Scientist: The target is the acyl-coenzyme A thioesterase THEM4 from Chloroflexota, possibly a single domain of it: MVAVPRVTLNTDLNEGLCFGCGQNNPIGLKLVFTRDGDSVRTEYTPDKAYQGWPGLLHGGILGCLLDEAMSNVAYNTGNTCLTASIEIRLRQPVRVEETLVVTARVTRHRKKLIETEGKVCLKDGTVIAEATAKQFIAENQAGKPDRVRETRRHV

The starting minibinder has 69 residues: MKRFTRREIRKYIFMRFAKEFDRYGNRHVVISFEFHDSDPSDPDSDIVVTAKIRYPGGREIVYEFVFRR

Structure prediction before any mutation:
């Protein structure tokens, strides 16, 4: 039996402080995703504080938006996942205070692997950035902590 | 020392390369990451991340990060 790497979750300290979706993080993105089948969607309007070049949204934030959306949709499959790879393509700049539509969907669901894609678009459909990810599905083992079903502390 | 989760590592990497995003105005920069446990049989081993950045014009740089305890 091939052992799946342990996923460590900060469940005891997630007091809503996740940068992406945490509602109590004062500098967080506060994303709330709605689910539609194998897809998720949120809207995000970046504050001026998140600019890089004057007036333009910092590209690192685009990466965070995509990563959060793809992680969210993978989590909605009911599986604990370990991200194996992410590819992000930044297509064009976007201004702060511009409302963005962030979506992600599962593109492939195999026994041990979930593939996802994500997009950041303007409301008119203009693509700002896009990404893909591959995530290994962790297997449950007997005796694991109930909130982290795949915890492995040894070998 | 506190261990990093892969999620924390991903956020760190995105912010670490923020300058590269800003330098090119987000024009067609492709960033990919691959995560490896340094010991696949020990989930508490160091995590190695290979980050590849492809810039407009085709230049490519590979970085390696080691996240240690």
């Amino acid at each position: 039996m091939v052992a799946v790497p342990r996923v460590t979750l900060n469940t005891d300290l997630n007091e809503g402080l996740c940068f992406g979706c945490g509602q109590n993080n004062p500098i967080g993105l506060k994303l709330v995703f709605t689910r539609d089948g194998d897809s998720v969607r949120t809207e995000y309007t970046p504050d001026k504080a998140y600019q890089g070049w004057p007036g333009l949204l910092h590209g690192g934030i685009l990466g965070c938006l995509l990563d959060e959306a793809m992680s969210n949709v993978a989590y909605n499959t009911g599986n604990t996942c370990l991200t194996a790879s992410i590819e992000i393509r930044l297509r064009q700049p976007v201004r702060v205070e511009e409302t963005l539509v962030v979506t992600a969907r599962v593109t492939r669901h195999r026994k041990k692997l979930i593939e996802t894609e994500g997009k950041v678009c303007l409301k008119d459909g203009t693509v700002i950035a896009e990404a893909t990810a591959k995530q290994f599905i962790a297997e449950n083992q007997a005796g694991k902590p109930d909130r982290v079903r795949e915890t492995r502390r040894h070998v | 020392m506190k261990r990093f989760t892969r999620r924390e590592i991903r956020k760190y990497i995105f912010m670490r390369f923020a300058k590269e995003f800003d330098r090119y105005g987000n024009r067609h920069v492709v960033i990919s990451f691959e995560f490896h446990d340094s010991d696949p049989s020990d989930p508490d081993s160091d995590i190695v991340v290979t980050a590849k950045i492809r810039y407009p014009g085709g230049r490519e740089i590979v970085y390696e990060f080691v996240f240690r305890r």

Where do they meet?

Colleague: The binder's first helix lies against the target helix running from Gly59 to Ser71, with binder Arg7, Arg10 and Lys11 facing the acidic Asp67 and Glu68. The binder's first strand pairs, backbone to backbone, with the target strand from Ala84 to Leu90. All structures and binding outcomes here are computational estimates and have not been measured.

Scientist: The first trial changes binder Lys11 to Thr, Arg27 to Gln and Val29 to Leu. Lys11 contacts target Cys64 and forms salt bridges with Asp67 and Glu68, Arg27 grazes Leu90 and Arg91, and Val29 makes a backbone hydrogen bond with Leu90. What would you anticipate?

Colleague: A predicted improvement, so this becomes the template. Thr11 gives up the salt bridges but rests against target Phe19 and Cys64, while Gln27 and Leu29 make only glancing contact. The binder shifts, and its Phe14 reaches target Ile86. Better nonpolar packing may outweigh the lost bonds, though no single mutation can take the credit.

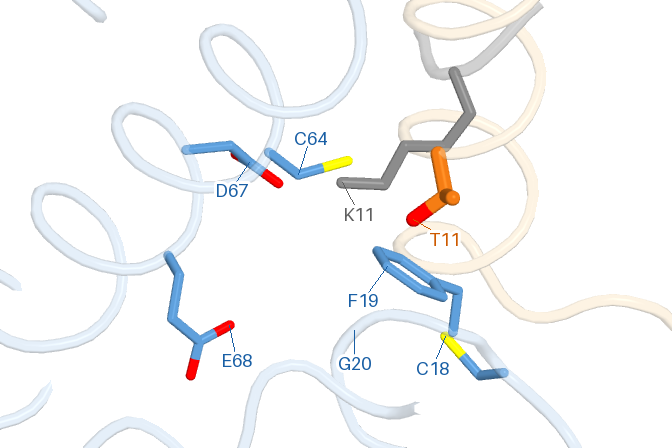
Lys11 to Thr near target Phe19, Cys64, Asp67 and Glu68, with the old side chain gray, the new one orange and target residues blue. Throughout, dashed lines are the polar contacts of just the one model drawn; a bond that most other predictions lack is treated as absent in the text.

Scientist: Next come Ile31 to Trp, Phe33 to Leu, Glu64 to Gln and Arg68 to Thr in the binder. The first two pair with the backbone of target Ile88 and Ile86; the others have no steady contact. What happens to the bound state?

Colleague: It is predicted to be destabilised, and the template stays. No reliable pose emerges. Tryptophan may be too bulky where the strands meet, but that is a guess among four changes.

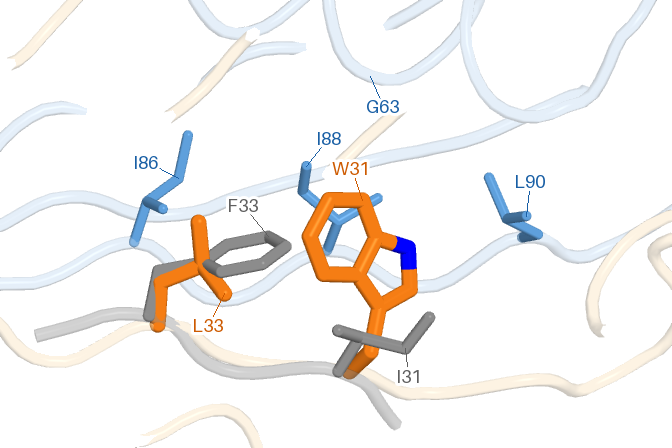
Ile31 to Trp and Phe33 to Leu near target Ile86, Ile88 and Leu90.

Scientist: Now take Phe21 to Glu, Val30 to Thr, Phe33 to Leu and Phe35 to Thr. Phe21 lies against target Gly59, Gly60, Ile88 and Leu90, and Val30 against Glu87 and Arg89. Phe33 pairs with Ile86, while Phe35 pairs with Ala84 and touches Thr83 and Ile86. What is the expected outcome?

Colleague: Probably improved binding, and all four are carried forward. Glu21 keeps only target Leu90, Thr30 keeps Glu87, and Thr35 keeps its backbone bond. Leu33 adds side-chain packing on Ile86. In the shifted pose, binder Arg7 hydrogen-bonds to target Ser71, Met15 meets His58 and Lys19 meets Gly52. Shedding three aromatic rings may let the helix settle more closely.

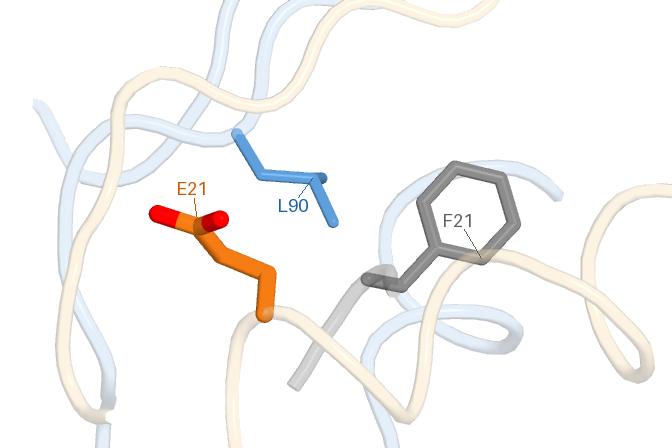
Phe21 to Glu near target Leu90, with the old binder laid onto the new pose.

Scientist: Consider Ala18 to Val, Glu21 to Met, Gly25 to Ala and Leu33 to Tyr. Ala18 sits on target Gly59, Glu21 on Leu90 and Leu33 on Ile86, while Gly25 brushes Pro93. Is this a gain-of-binding variant?

Colleague: No, it is predicted to lose a great deal and has no dependable pose. Crowding at position 18 or 33 is plausible, but the effects can't be separated.

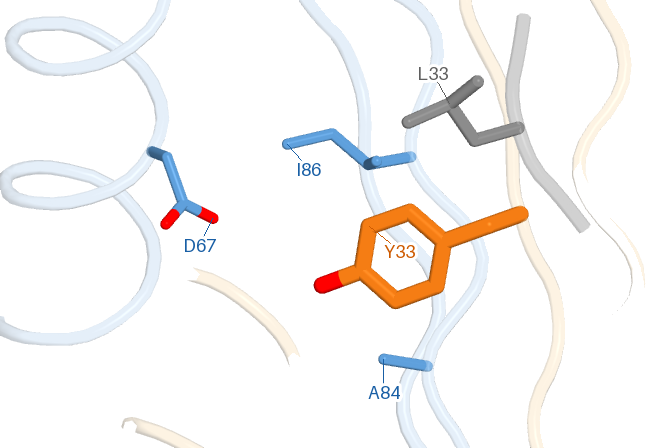
Leu33 to Tyr near target Asp67, Ala84 and Ile86.

Scientist: What about Leu29 to Glu alone? In the current template, Leu29 both packs against target Leu90 and bonds to its backbone. Stronger or weaker?

Colleague: Weaker, by prediction. Glu29 keeps the backbone bond but loses the packing, and binder Lys19 lets go of target Gly52 and Trp53. A carboxylate is probably a poor neighbour for the hydrophobic Leu90.

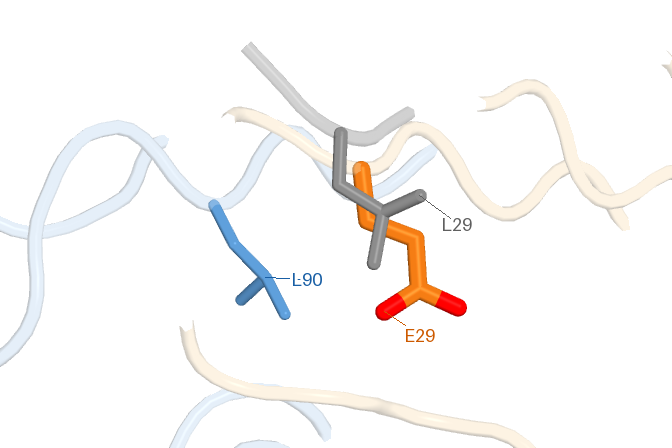
Leu29 to Glu beside target Leu90.

Scientist: Another trial combines Arg3 to Trp, Phe14 to Gln, Glu34 to Tyr and Pro43 to Ser. Phe14 nestles among target Gly60, Gly63, Cys64, Asp67, Ile86 and Ile88. Glu34 skims Ala84 and Ser85, and the other two have no lasting contact. Does it bind better?

Colleague: No, it is predicted to be far worse, with no trustworthy pose. I suspect position 14 most, since a polar amide would replace a ring in a largely nonpolar hollow, but it isn't isolated here.

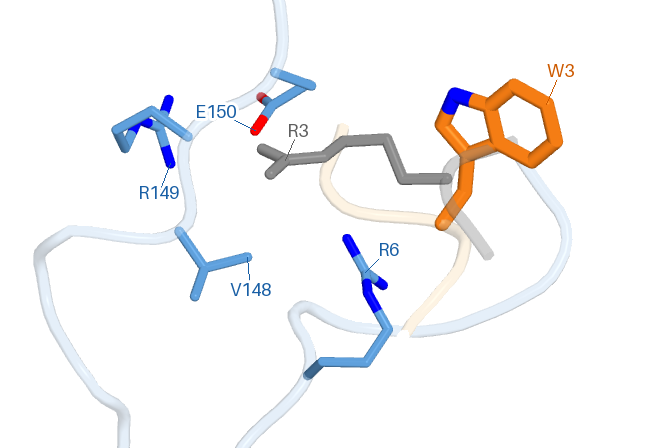
Arg3 to Trp near target Arg6, Val148, Arg149 and Glu150, with the variant laid onto the template's pose.

Scientist: Suppose we change only Arg10 to Ala. Arg10 forms a salt bridge with target Asp67 and leans on Thr83. What would you anticipate?

Colleague: A steep predicted decline, leaving no convincing pose. Alanine offers neither the charge nor the reach, so Arg10 likely anchors the binder helix, bridging the target's helix and strand.

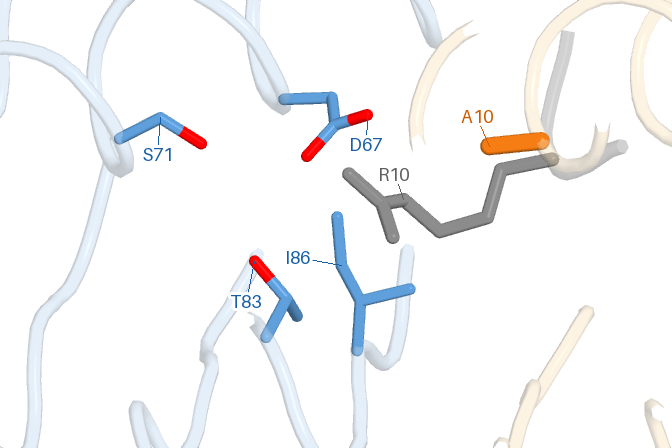
Arg10 to Ala near target Asp67, Ser71, Thr83 and Ile86.

Scientist: And Phe14 to Trp, in that hollow between the target's helix and its Ile86 and Ile88? How does the bound state respond?

Colleague: It is destabilised in the prediction. Trp14 keeps much of the packing and hydrogen-bonds to target Asp67, but loses Gly60. Binder Asp22 gains a backbone bond to target Trp53, while Thr11 leaves Cys64 and Lys19 loses Gly52 and its own bond to Trp53. The larger ring probably props the helix out of place.

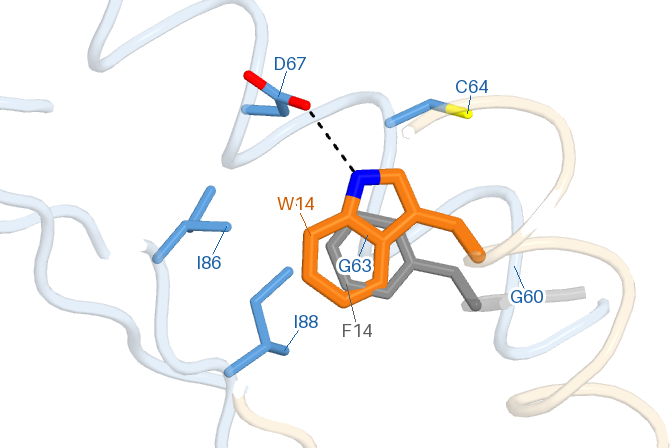
Phe14 to Trp among target Gly60, Gly63, Cys64, Asp67, Ile86 and Ile88.

Scientist: Next is Gln27 to Leu. This loop residue rests against target Arg91 and Gln92. What outcome is expected?

Colleague: Probably unchanged binding, so the template keeps Gln27. The pose shifts, Leu27 only brushes target residues 90 to 92, and binder Lys19 loses its backbone bond to Trp53. This edge of the site seems to offer little reward for a hydrophobic side chain.

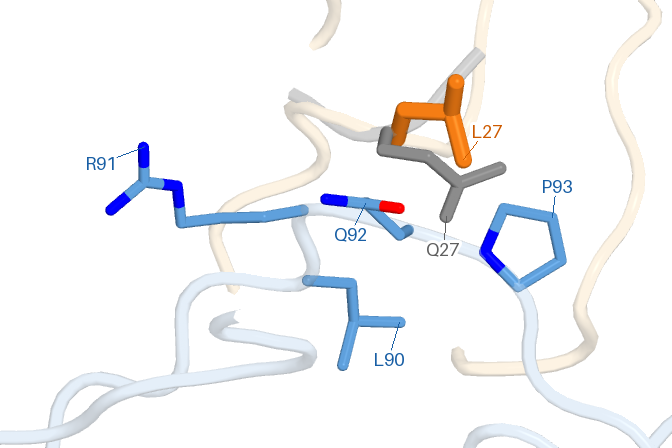
Gln27 to Leu near target Leu90, Arg91, Gln92 and Pro93.

Scientist: Then Thr35 to Leu, where the threonine's only contact is a backbone bond with target Ala84. Does that count as a gain?

Colleague: Yes, it gains predicted binding and becomes the template. Leu35 makes the same bond, the pose shifts, and binder Lys19 stops packing on target Trp53. The contacts don't explain the gain.

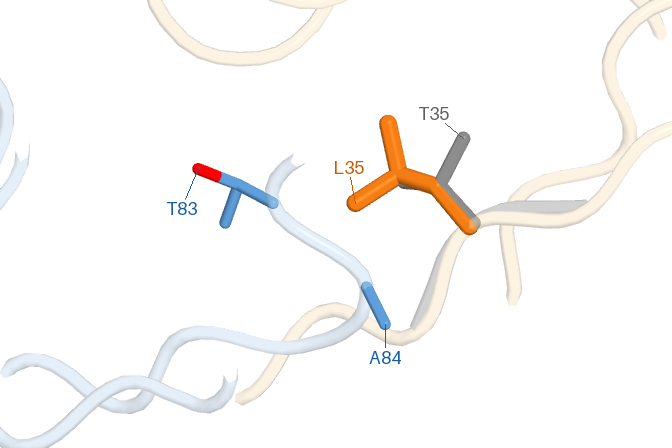
Thr35 to Leu near target Thr83 and Ala84.

Scientist: Try Arg10 to Lys, Glu20 to Tyr, Leu29 to Val and Leu33 to Thr. Arg10 holds target Asp67 and Thr83, Glu20 has no steady partner, and the leucines pair with and pack against Leu90 and Ile86. Stronger or weaker?

Colleague: Much weaker, as modelled, and no pose is credible. Lysine keeps the charge but lacks arginine's broad hydrogen-bonding group, and both strand positions lose hydrophobic bulk. Any of these could contribute.

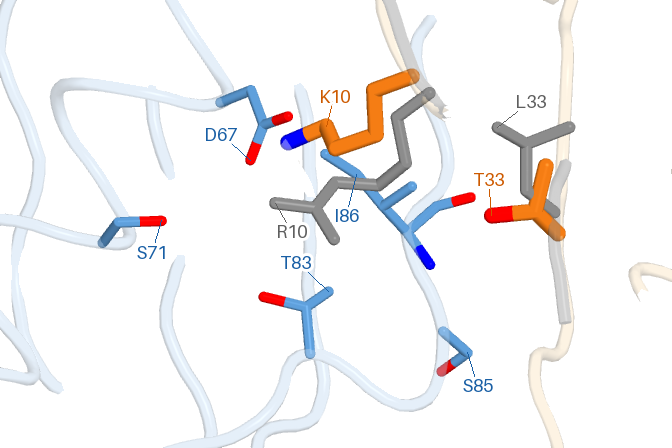
Arg10 to Lys and Leu33 to Thr near target Asp67, Thr83 and Ile86, with the variant laid onto the template's pose.

Scientist: Now Glu20 to Thr, Gln27 to Leu and Leu33 to His. Glu20 is free of the target, Gln27 touches its Arg91 and Gln92, and Leu33 lies on its Ile86. Is binding better?

Colleague: No, the prediction is worse. Thr20 hydrogen-bonds to target Trp53, Leu57 and Gly59, but the strand pairing slips by two residues. Binder Leu27 now pairs with target Leu90, Leu29 with Ile88, Ile31 with Ile86 and His33 with Ala84. Losing leucine's grip on Ile86 may permit the slip, and the new bonds apparently don't compensate.

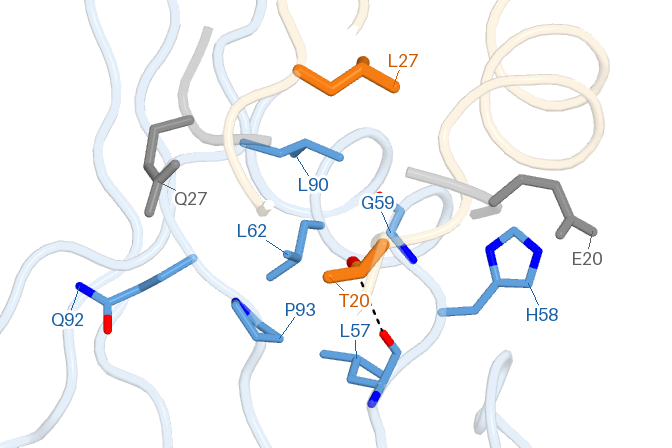
Glu20 to Thr and Gln27 to Leu near target Leu57, Gly59, Leu90 and Pro93, with the old binder laid onto the new pose.

Scientist: Take Leu29 to Ala, Leu33 to Phe and Leu35 to Phe. They pair with target Leu90, Ile86 and Ala84 respectively, and the first two also pack there. What do you anticipate?

Colleague: A large predicted decline. Phe35 spreads over target residues 83 to 86, but Phe33 keeps only its backbone bond and Ala29 hardly reaches Leu90. The binder moves, and its Arg7 loses target Asp67 and Ser71. The rings may displace the helix while alanine loosens the strand's other end.

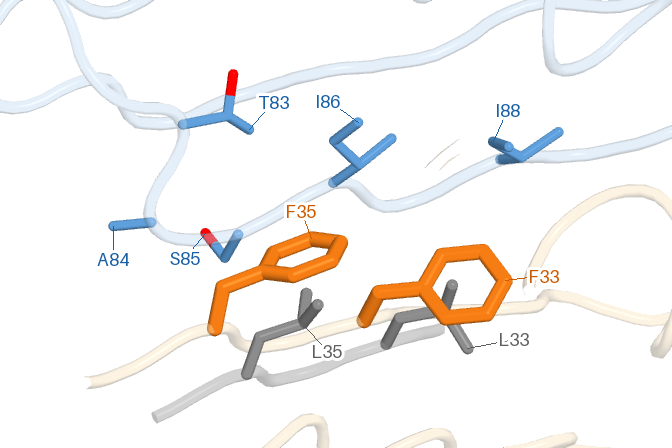
Leu35 to Phe and Leu33 to Phe along target Thr83, Ala84, Ser85, Ile86 and Ile88.

Scientist: What of Thr11 to Ile, Phe14 to Arg, Met15 to Leu and Asp22 to Glu? Thr11 touches target Cys64, Phe14 fills its hollow, Met15 contacts His58, Gly60 and Ile61, and Asp22 bonds to the Gly59 backbone. How does the bound state fare?

Colleague: It is predicted to be severely destabilised, with no reliable pose. Burying a charge at position 14 is the likeliest cost, though the other mutations may add to it.

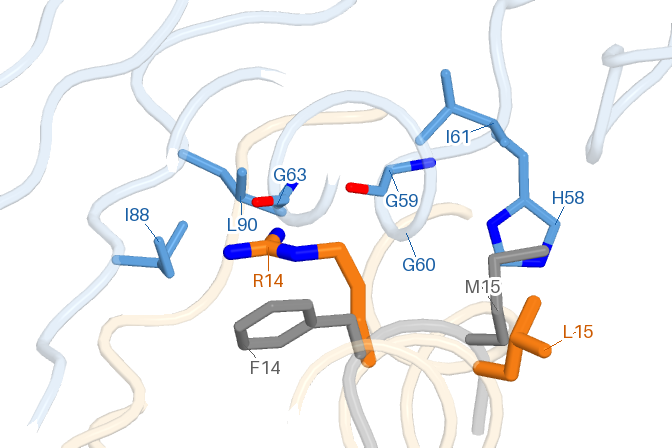
Phe14 to Arg and Met15 to Leu near target His58, Gly60, Ile61 and Ile88, with the variant laid onto the template's pose.

Scientist: Next, His28 to Pro. This loop residue makes a backbone hydrogen bond with target Leu90. What is the expected outcome?

Colleague: Probably improved binding, and the template takes it. Pro28 only grazes target Leu90, and binder Gln27 leaves Arg91 and Gln92, so the contacts don't account for it. Proline may stiffen the loop in a shape that suits the following strand.

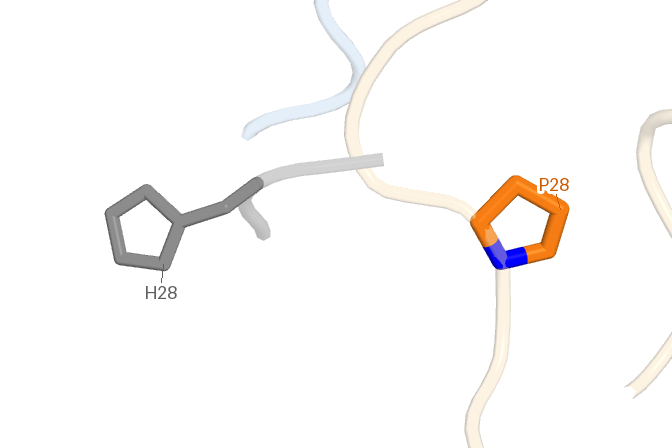
His28 to Pro, with the old binder laid onto the new pose and no target residue close enough to draw.

Scientist: Ala51 to Leu lies in the binder's second strand, where the alanine has no steady target contact. Is it a gain-of-binding variant?

Colleague: Yes, a gain is predicted, and it joins the template. Leu51 has no steady contact either, so the effect is presumably indirect, perhaps through a better-filled binder core.

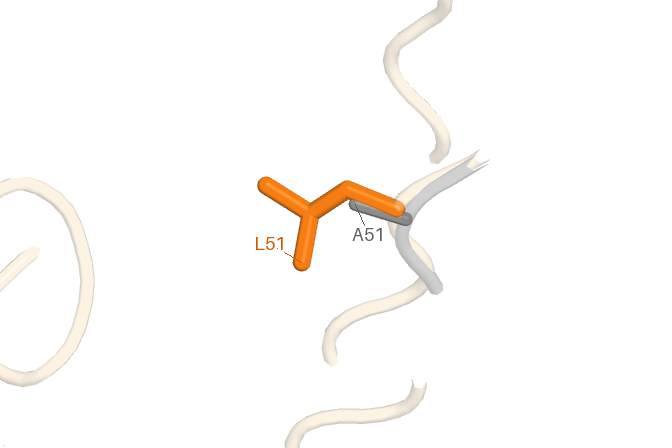
Ala51 to Leu, with no target residue close enough to draw.

Scientist: And Phe17 to Val? Phe17 is in the binder's first helix, without lasting target contact. Stronger or weaker?

Colleague: Far weaker in the prediction, so Phe17 stays. Val17 also stays clear of the target, yet the pose shifts. Binder Ala18, Asn26 and Ile31 gain contacts, but Arg7 loses target Ser71 and Lys19 loses Gly52 and Trp53. The ring probably braces the helix within the binder's own fold.

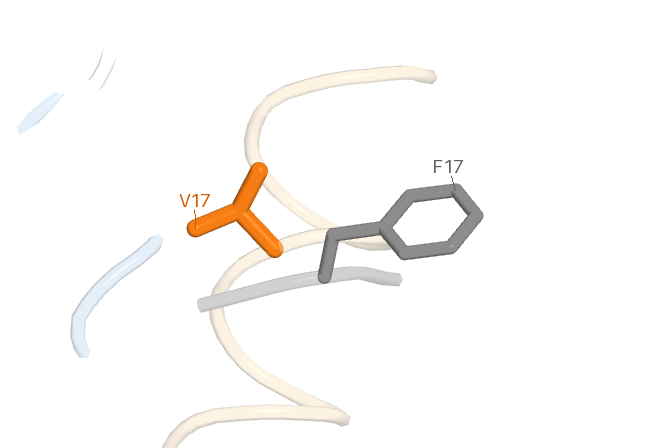
Phe17 to Val, with no target residue close enough to draw.

Scientist: Which design comes out best overall?

Colleague: The template carrying Thr11, Glu21, Gln27, Pro28, Leu29, Thr30, Leu33, Leu35 and Leu51. It is predicted to bind far better than the start, with a confidently modelled interface: MKRFTRREIRTYIFMRFAKEEDRYGNQPLTISLELHDSDPSDPDSDIVVTLKIRYPGGREIVYEFVFRR

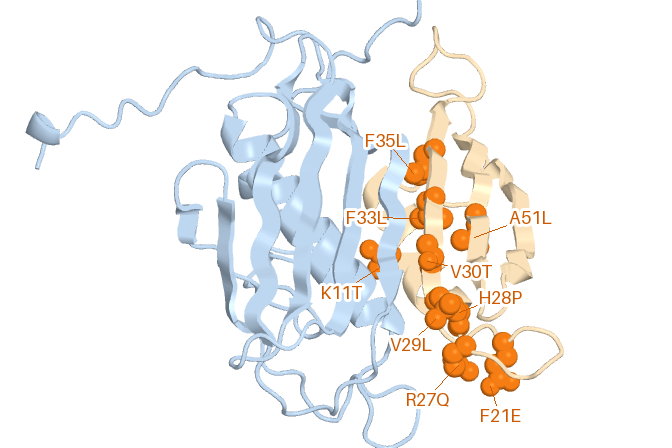
The whole final complex, with the target pale blue, the binder pale orange and side chains that differ from the start as orange spheres.

Scientist: So what does this target want from a binder?

Colleague: The predictions favor a helix and a strand working together. On the binder helix, they favor Arg10 against target Asp67 and Thr83, and Phe14 in the hollow beside Ile86 and Ile88. In support, binder Arg7 reaches target Glu68 and Ser71, Thr11 meets Cys64, Met15 covers His58, Gly60 and Ile61, and the small Ala18 sits on Gly59.

On the strand, binder positions 29, 31, 33 and 35 pair with target Leu90, Ile88, Ile86 and Ala84, and medium-sized aliphatic side chains fare best. Behind the interface, Pro28, Phe17 and Leu51 are favored, probably for holding the binder's shape.

The predictions argue against trimming Arg10 or Phe17, enlarging Phe14, or placing an acid at position 29. Less certainly, since those mutations came in groups, they disfavor polar residues at 14 and aromatic or polar ones at 33.